# A Helical Minibinder Against a MerR Family Regulator

A phenylalanine on a short strand stood out at the binding site of this bacterial MerR family transcriptional regulator: all three helices of the starting minibinder touched it. Threonines and aliphatic side chains lined the neighboring surface.

Target sequence: MITDKAFFTIGTASTILNLHPRTLRIYEKEGLFSPERKGAWRYYSVNDLDWIKCIRIMIHERGINTSSIRKLLEHMACWKIVDCPPEKRKMCTAHLASNFSLKWV

Starting binder: DEEEEIVLLFLLHGRYIIEFYIEGGPVSESIESKMAKKVRKKMKDYDSMSDEEKDRVQQSLLKDFMELVKEDEEEQ

Predicted complex (target, then binder):
Amino acid sequence: MITDKAFFTIGTASTILNLHPRTLRIYEKEGLFSPERKGAWRYYSVNDLDWIKCIRIMIHERGINTSSIRKLLEHMACWKIVDCPPEKRKMCTAHLASNFSLKWV
Amino acid sequence: DEEEEIVLLFLLHGRYIIEFYIEGGPVSESIESKMAKKVRKKMKDYDSMSDEEKDRVQQSLLKDFMELVKEDEEEQ
Repeated sequence: MITDKAFFTIGTASTILNLHPRTLRIYEKEGLFSPERKGAWRYYSVNDLDWIKCIRIMIHERGINTSSIRKLLEHMACWKIVDCPPEKRKMCTAHLASNFSLKWV
Repeated sequence: DEEEEIVLLFLLHGRYIIEFYIEGGPVSESIESKMAKKVRKKMKDYDSMSDEEKDRVQQSLLKDFMELVKEDEEEQ
């Protein structure tokens, strides 16, 4: 899928998401996503960006600690946490970037 | 890695951000055509660029897209 191509540099990803690159490093360290490394730089796919947007909703709109998100996702689907409509779930590319997608129905 | 696929990625993602602040709807064919031309020009020899140069090109294209969408909104 073209949306799975690691195209965006960390600087561009940070700009698109309106967050500091340090925040992206924190999410990676917490095991919430895994960017592709191409030489010295981290690169992000459209799927990665969409998934990180979901993480931001969990933290900032749902009030969940960053450190708690991994444990929650091990036991419940992301769409229950962010209240995602069913038609979006079936076409969602964000979950393709997540480490947790295989356990959800 | 065709230029048209990369343009589609930029349009898709940039449209999502800006569309959140617009009533919705697809970007115009004029915006897509203008962006395709900008991508083609700015991404010439892209694979040979350093990471820093790639970042600057990507930032520039994102800015171009947001300006084109903003300009289109003001024509309403």

Every structure and effect described here was computed by a predictive model rather than measured. Each candidate was made from, and compared with, the best design so far, called the parent.

## The threonines and their surroundings

Gln58Met replaced a binder glutamine on helix 3 that lay against that phenylalanine, target Phe7, and hydrogen-bonded to its backbone and to target Thr9 and Thr12. The model rated the candidate less likely to bind. No reliable pose emerged, plausibly because methionine has glutamine's length but lacks its amide, which both donates and accepts hydrogen bonds.

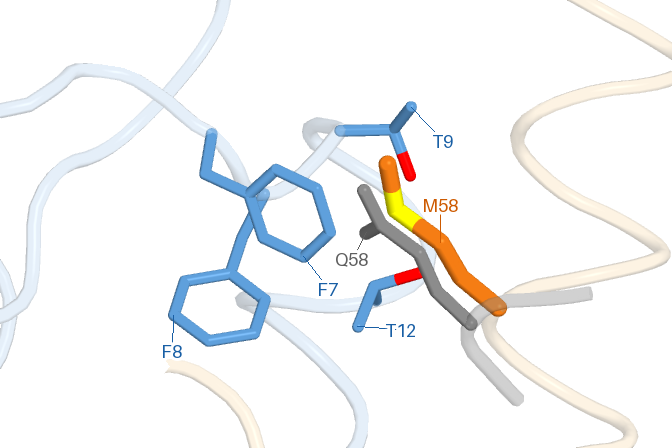
Gln58Met beside target Phe7, Phe8, Thr9 and Thr12, with the old side chain gray, the new one orange and target residues blue. These views use one predicted model apiece and draw its polar contacts as dashes; a bond that most other predictions lack is treated as absent in the text.

Phe10Tyr, Tyr16Leu and Leu62Met changed residues resting on target Phe7, Lys53 and Thr15, respectively. Predicted binding became far less likely. The binder could not be placed with confidence, and no single swap could be blamed.

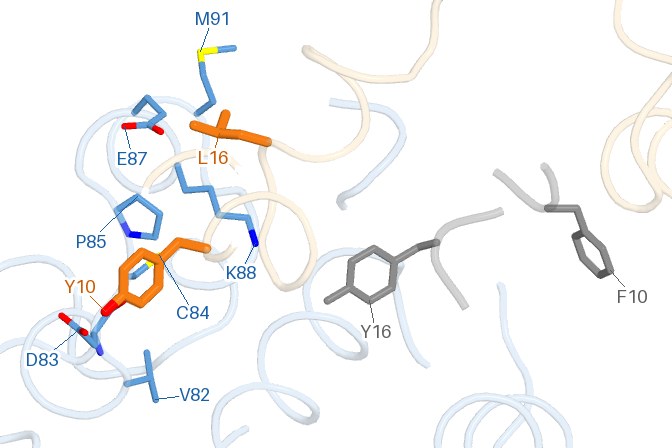
Tyr16Leu and Phe10Tyr, overlaid on the parent's pose, with target residues including Val82, Asp83 and Lys88.

Gln59Asn shortened a side chain that hydrogen-bonded to target Thr15 and the backbone of Gly11. By the model, this candidate was less likely to bind. The asparagine only grazed those residues, although binder Phe20 gained contact with target Leu17. With one methylene fewer, the amide probably fell short of its partners.

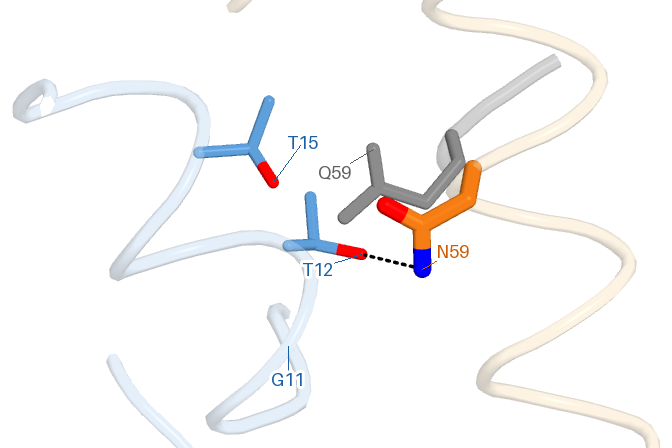
Gln59Asn beside target Gly11, Thr12 and Thr15.

Gln58Ala left a methyl group where the glutamine had bridged target Phe7, Thr9 and Thr12. Binding was computed to be much less likely. There was no dependable pose, but alanine presumably gave up packing as well as hydrogen bonds.

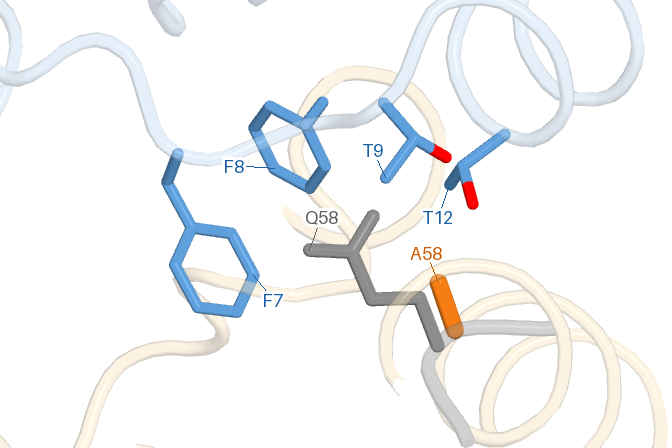
Gln58Ala, overlaid on the parent's pose, with target Phe7, Phe8, Thr9 and Thr12.

Gln58Tyr put an aromatic ring into the same network. The model found it far less likely to bind and left its placement uncertain. A hydroxyl on a bulky ring probably could not reproduce the amide's several bonds.

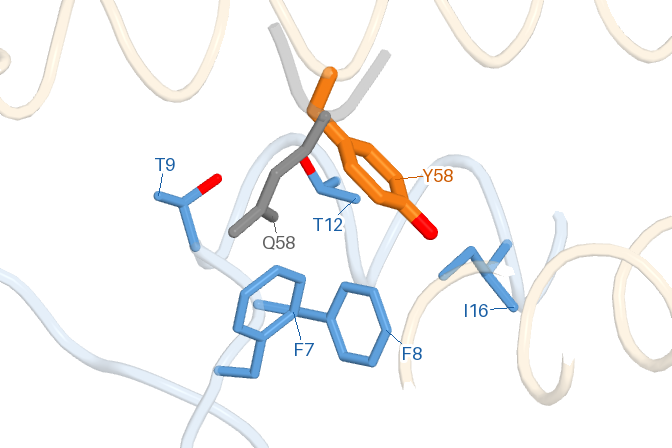
Gln58Tyr among target Phe7, Phe8, Thr9, Thr12 and Ile16.

## The end of helix 1

Tyr16Ile exchanged a binder ring lying on target Lys53 for a branched aliphatic group. This candidate was more likely to bind, by the model, and became the parent. The isoleucine touched both Asp50 and Lys53 of the target, perhaps fitting better against the carbon portions of these charged residues.

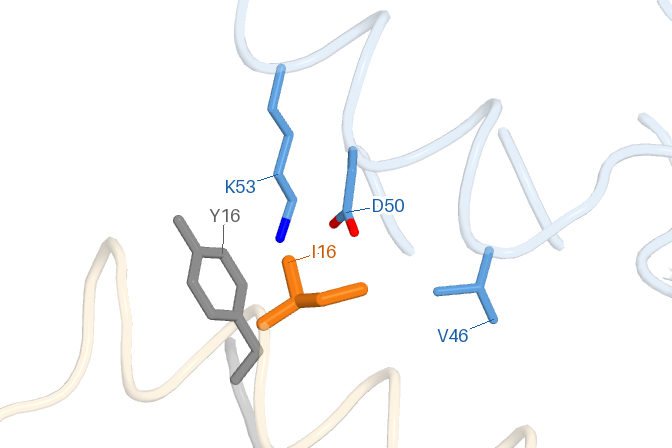
Tyr16Ile beside target Val46, Asp50 and Lys53.

Ile16Phe returned a ring to the binder position touching target Asp50 and Lys53. The predicted likelihood of binding was essentially unchanged, so isoleucine stayed. Phenylalanine kept only the Asp50 contact, suggesting that a ring was acceptable here and that touching Lys53 was dispensable at this position.

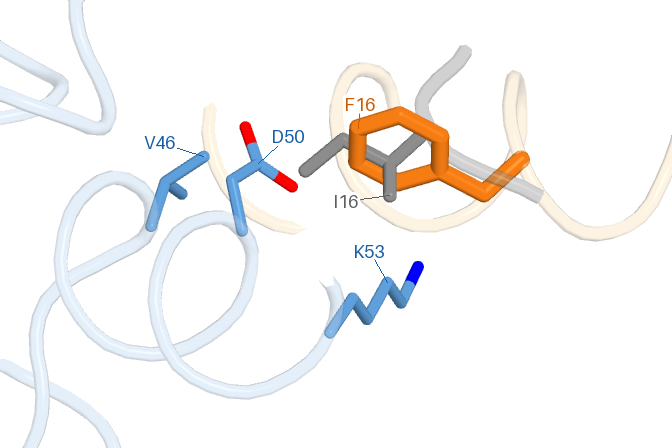
Ile16Phe beside target Val46, Asp50 and Lys53.

Asp1Ser, Ile18Leu and Phe20Val came together. Binder Asp1 and Ile18 had no consistent partners, while Phe20 lay against target Lys53 and Ile57. The model judged this candidate far more likely to bind, and all three swaps were carried forward.

Binder Leu18 now reached target Ile16, whereas Ser1 and Val20 made no lasting contact. Binder His13 gained target Phe8, binder Ile17 gained target Leu49 and Asp50, and binder Ile16 left target Lys53. Shedding the ring and moving a branch point may have let helix 1 settle more closely, but no swap was tested alone.

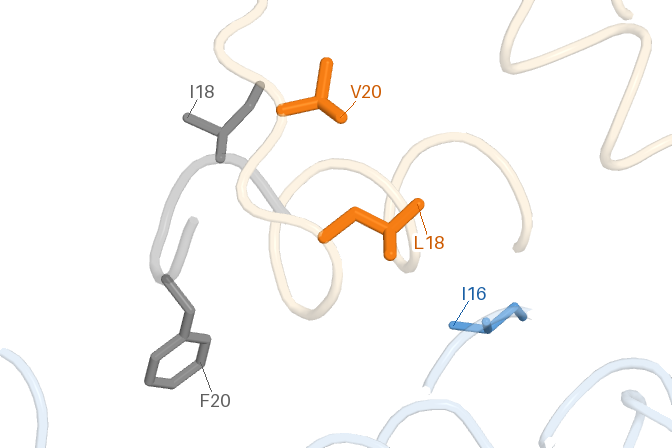
Phe20Val and Ile18Leu with target Ile16, the old binder overlaid on the new pose.

## The hydrophobic face and its rim

Leu8His, Phe10Val and Glu52Ala altered residues touching, in turn, target Ile2, the Phe7 and Phe8 pair, and Trp41. Modelled binding was far less likely. Histidine kept its partner, but valine reached only Phe7 and alanine scarcely met Trp41. Despite new contacts elsewhere on helix 1, binder Ile17 lost target Leu49 and Asp50. Poorer coverage of the target's aromatic rings may have contributed.

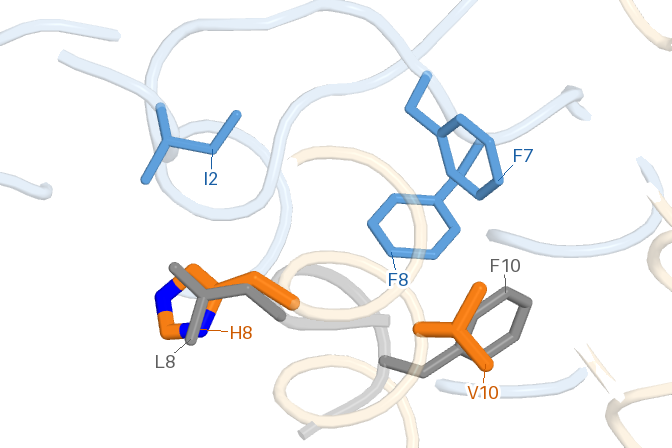
Phe10Val and Leu8His beside target Ile2, Phe7 and Phe8.

Phe10Met, Ile17Val and Gln59Val were combined next. Binder Phe10 had touched the two target phenylalanines, Ile17 had spanned target Ile16, Leu49, Asp50 and Lys53, and Gln59 had bonded to target Gly11 and Thr15. The candidate was much less likely to bind, according to the model. Binder Met10 retained only target Phe8, Val17 only target Ile16, and Val59 touched target Gly11 without hydrogen bonding. Lost packing and lost polar bonds probably both mattered.

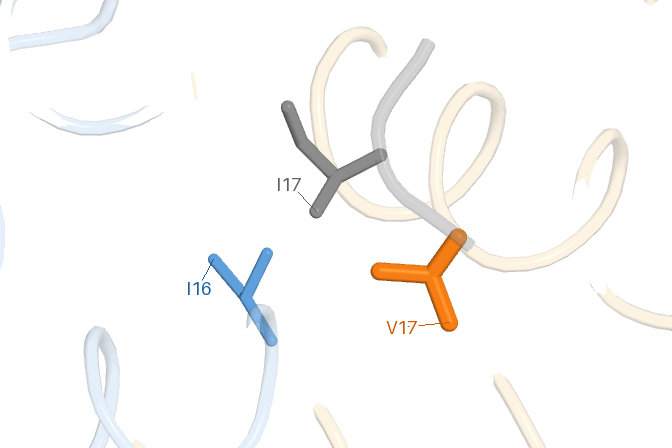
Ile17Val with target Ile16, the old binder overlaid on the new pose.

Leu9Tyr, His13Val and Glu19Tyr replaced a leucine on target Ile2 and Phe7, a histidine on target Phe8 and Ile16, and a glutamate salt-bridged to target Lys53. The prediction made binding far less likely. The binder shifted: positions 9 and 13 lost steady contact, Tyr19 merely brushed target Ile2, and binder Glu5 and Ile6 lost their partners. The reshaped face of helix 1 apparently no longer matched the site.

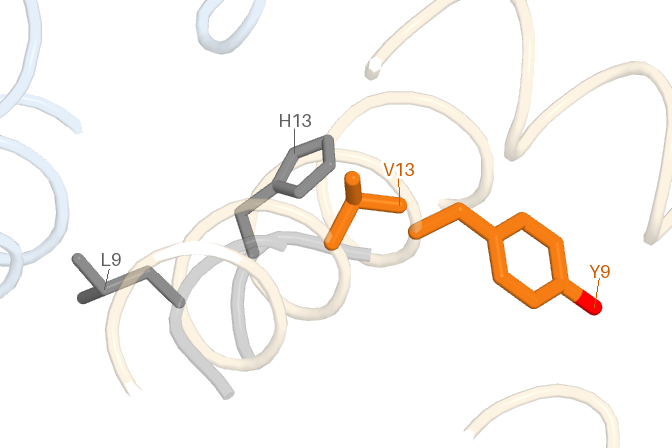
Leu9Tyr and His13Val, the old binder overlaid on the new pose, with no target residue near enough to draw.

Lys38Leu changed a residue on binder helix 2 with no regular target contact. The model considered binding less likely. Leucine made no steady contact either, yet binder His13 lost target Phe8, and binder Ile17 lost target Leu49 and Asp50. Local contacts did not explain this apparently indirect effect.

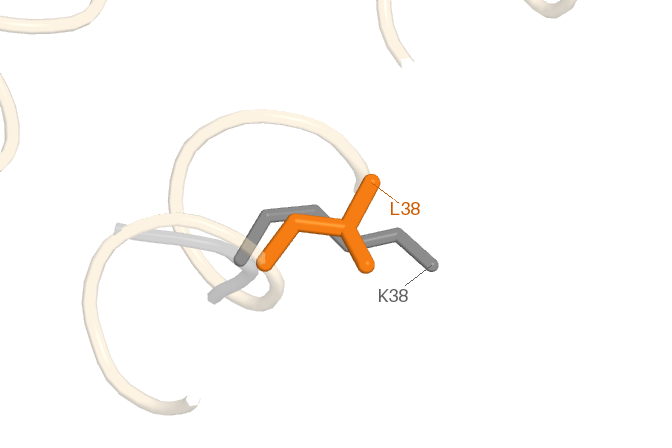
Lys38Leu, with no target residue near enough to draw.

Phe10Val, Leu18Phe and Lys54Arg involved the binder's ring on target Phe7 and Phe8, its leucine on target Ile16, and a lysine skimming target Thr9 and Tyr43. This combination was computed to be far less likely to bind. Arginine stayed as marginal as lysine, while positions 10 and 18 disengaged and binder Ile17 lost target Asp50 and Lys53. Looser packing along helix 1 was the likely cause.

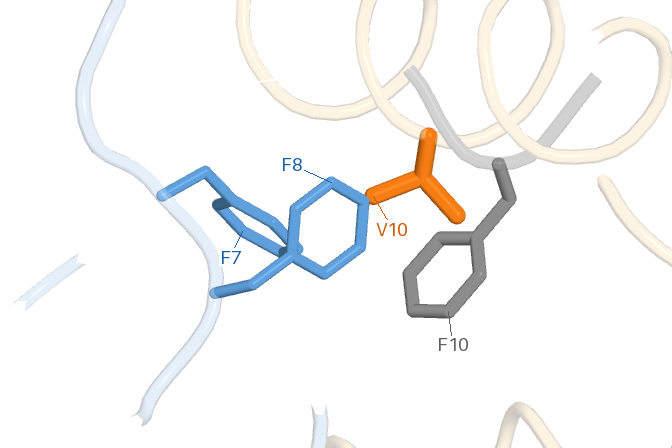
Phe10Val with target Phe7 and Phe8.

Leu9Tyr, Leu18Ile and Asp51Trp replaced the leucines covering target Ile2, Phe7 and Ile16, plus an aspartate that touched target Trp41 and hydrogen-bonded to Tyr43. Binding was much less likely in the model. The tryptophan spread across target Thr9, Ile10, Trp41 and Tyr43, but the tyrosine traded target Phe7 for Lys5, the isoleucine disengaged, and binder Glu5 lost its salt bridge to Lys5. Extra contact on helix 3 seemingly could not offset the losses on helix 1.

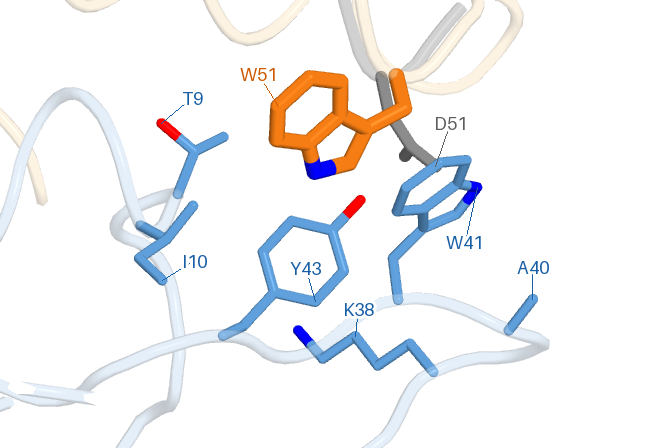
Asp51Trp among target Thr9, Ile10, Trp41 and Tyr43.

## Polar contacts across the site

Ile17Leu, Glu19Asn and Gln58Lys changed the isoleucine spanning target Ile16, Leu49, Asp50 and Lys53, the salt bridge to that lysine, and the amide at target Thr9 and Thr12. The model rated binding far less likely and gave no trustworthy pose. Asparagine lacks glutamate's charge and a lysine side chain cannot accept hydrogen bonds when protonated, so either could have contributed.

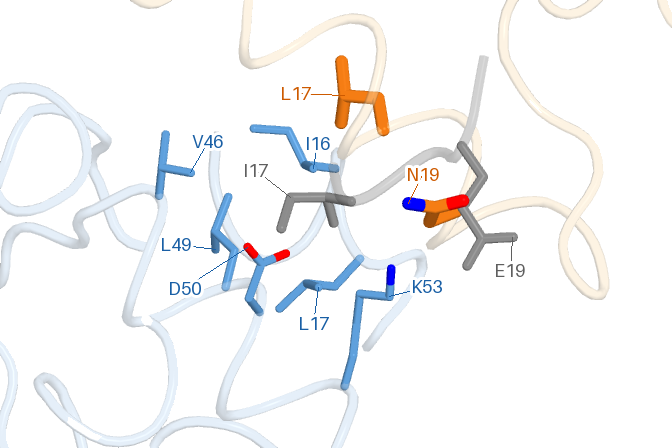
Ile17Leu and Glu19Asn with target residues including Ile16, Leu49, Asp50 and Lys53.

His13Leu, Gln58His and Gln59Val replaced the histidine on target Phe8 and Ile16 and both glutamines bonded to the target's threonines. By the model, the candidate was far less likely to bind. Its position remained unresolved, though the result was consistent with the earlier single swaps at both glutamines.

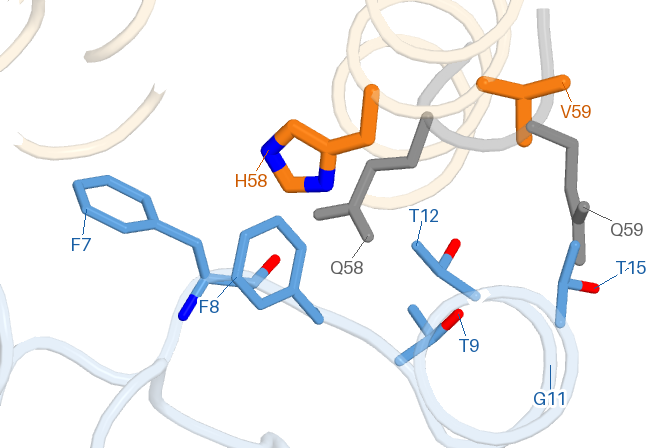
Gln58His and Gln59Val with target residues including Phe7, Thr9, Gly11, Thr12 and Thr15.

## The whole interface

The best design carried Asp1Ser, Tyr16Ile, Ile18Leu and Phe20Val. Its interface was confidently modelled, and it was predicted to be far more likely to bind than the starting binder.

Final binder: SEEEEIVLLFLLHGRIILEVYIEGGPVSESIESKMAKKVRKKMKDYDSMSDEEKDRVQQSLLKDFMELVKEDEEEQ

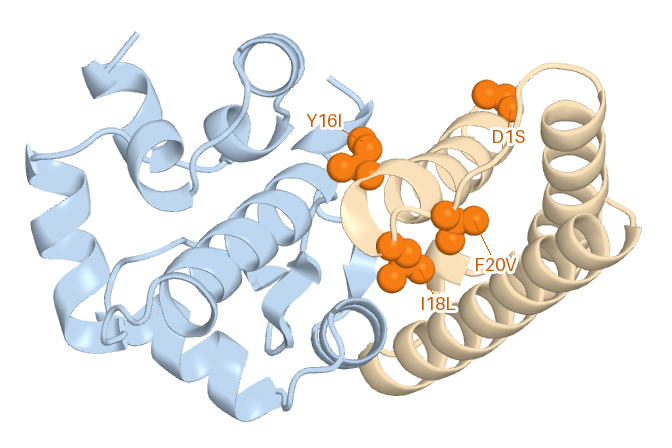
The final complex, with the target pale blue, the binder pale orange and side chains that differ from the start as orange spheres.

The predictions favored glutamine at binder positions 58 and 59, where long amides reached the target's threonines and backbone. Single swaps supported this most directly. They also favored isoleucine at position 16, with phenylalanine about equal.

Combined swaps suggested, less certainly, keeping binder Leu9, Phe10 and His13 over the target's phenylalanines, and binder Ile17 and Leu18 against its helices. At the rim, the preferred design paired binder Glu5 and Glu19 with target Lys5 and Lys53.

The predictions argued against shortening or replacing the two amides, against combinations that shrank positions 10 or 17 or put tyrosine at 9, and against assuming that a residue outside the interface, such as binder Lys38, was free to change.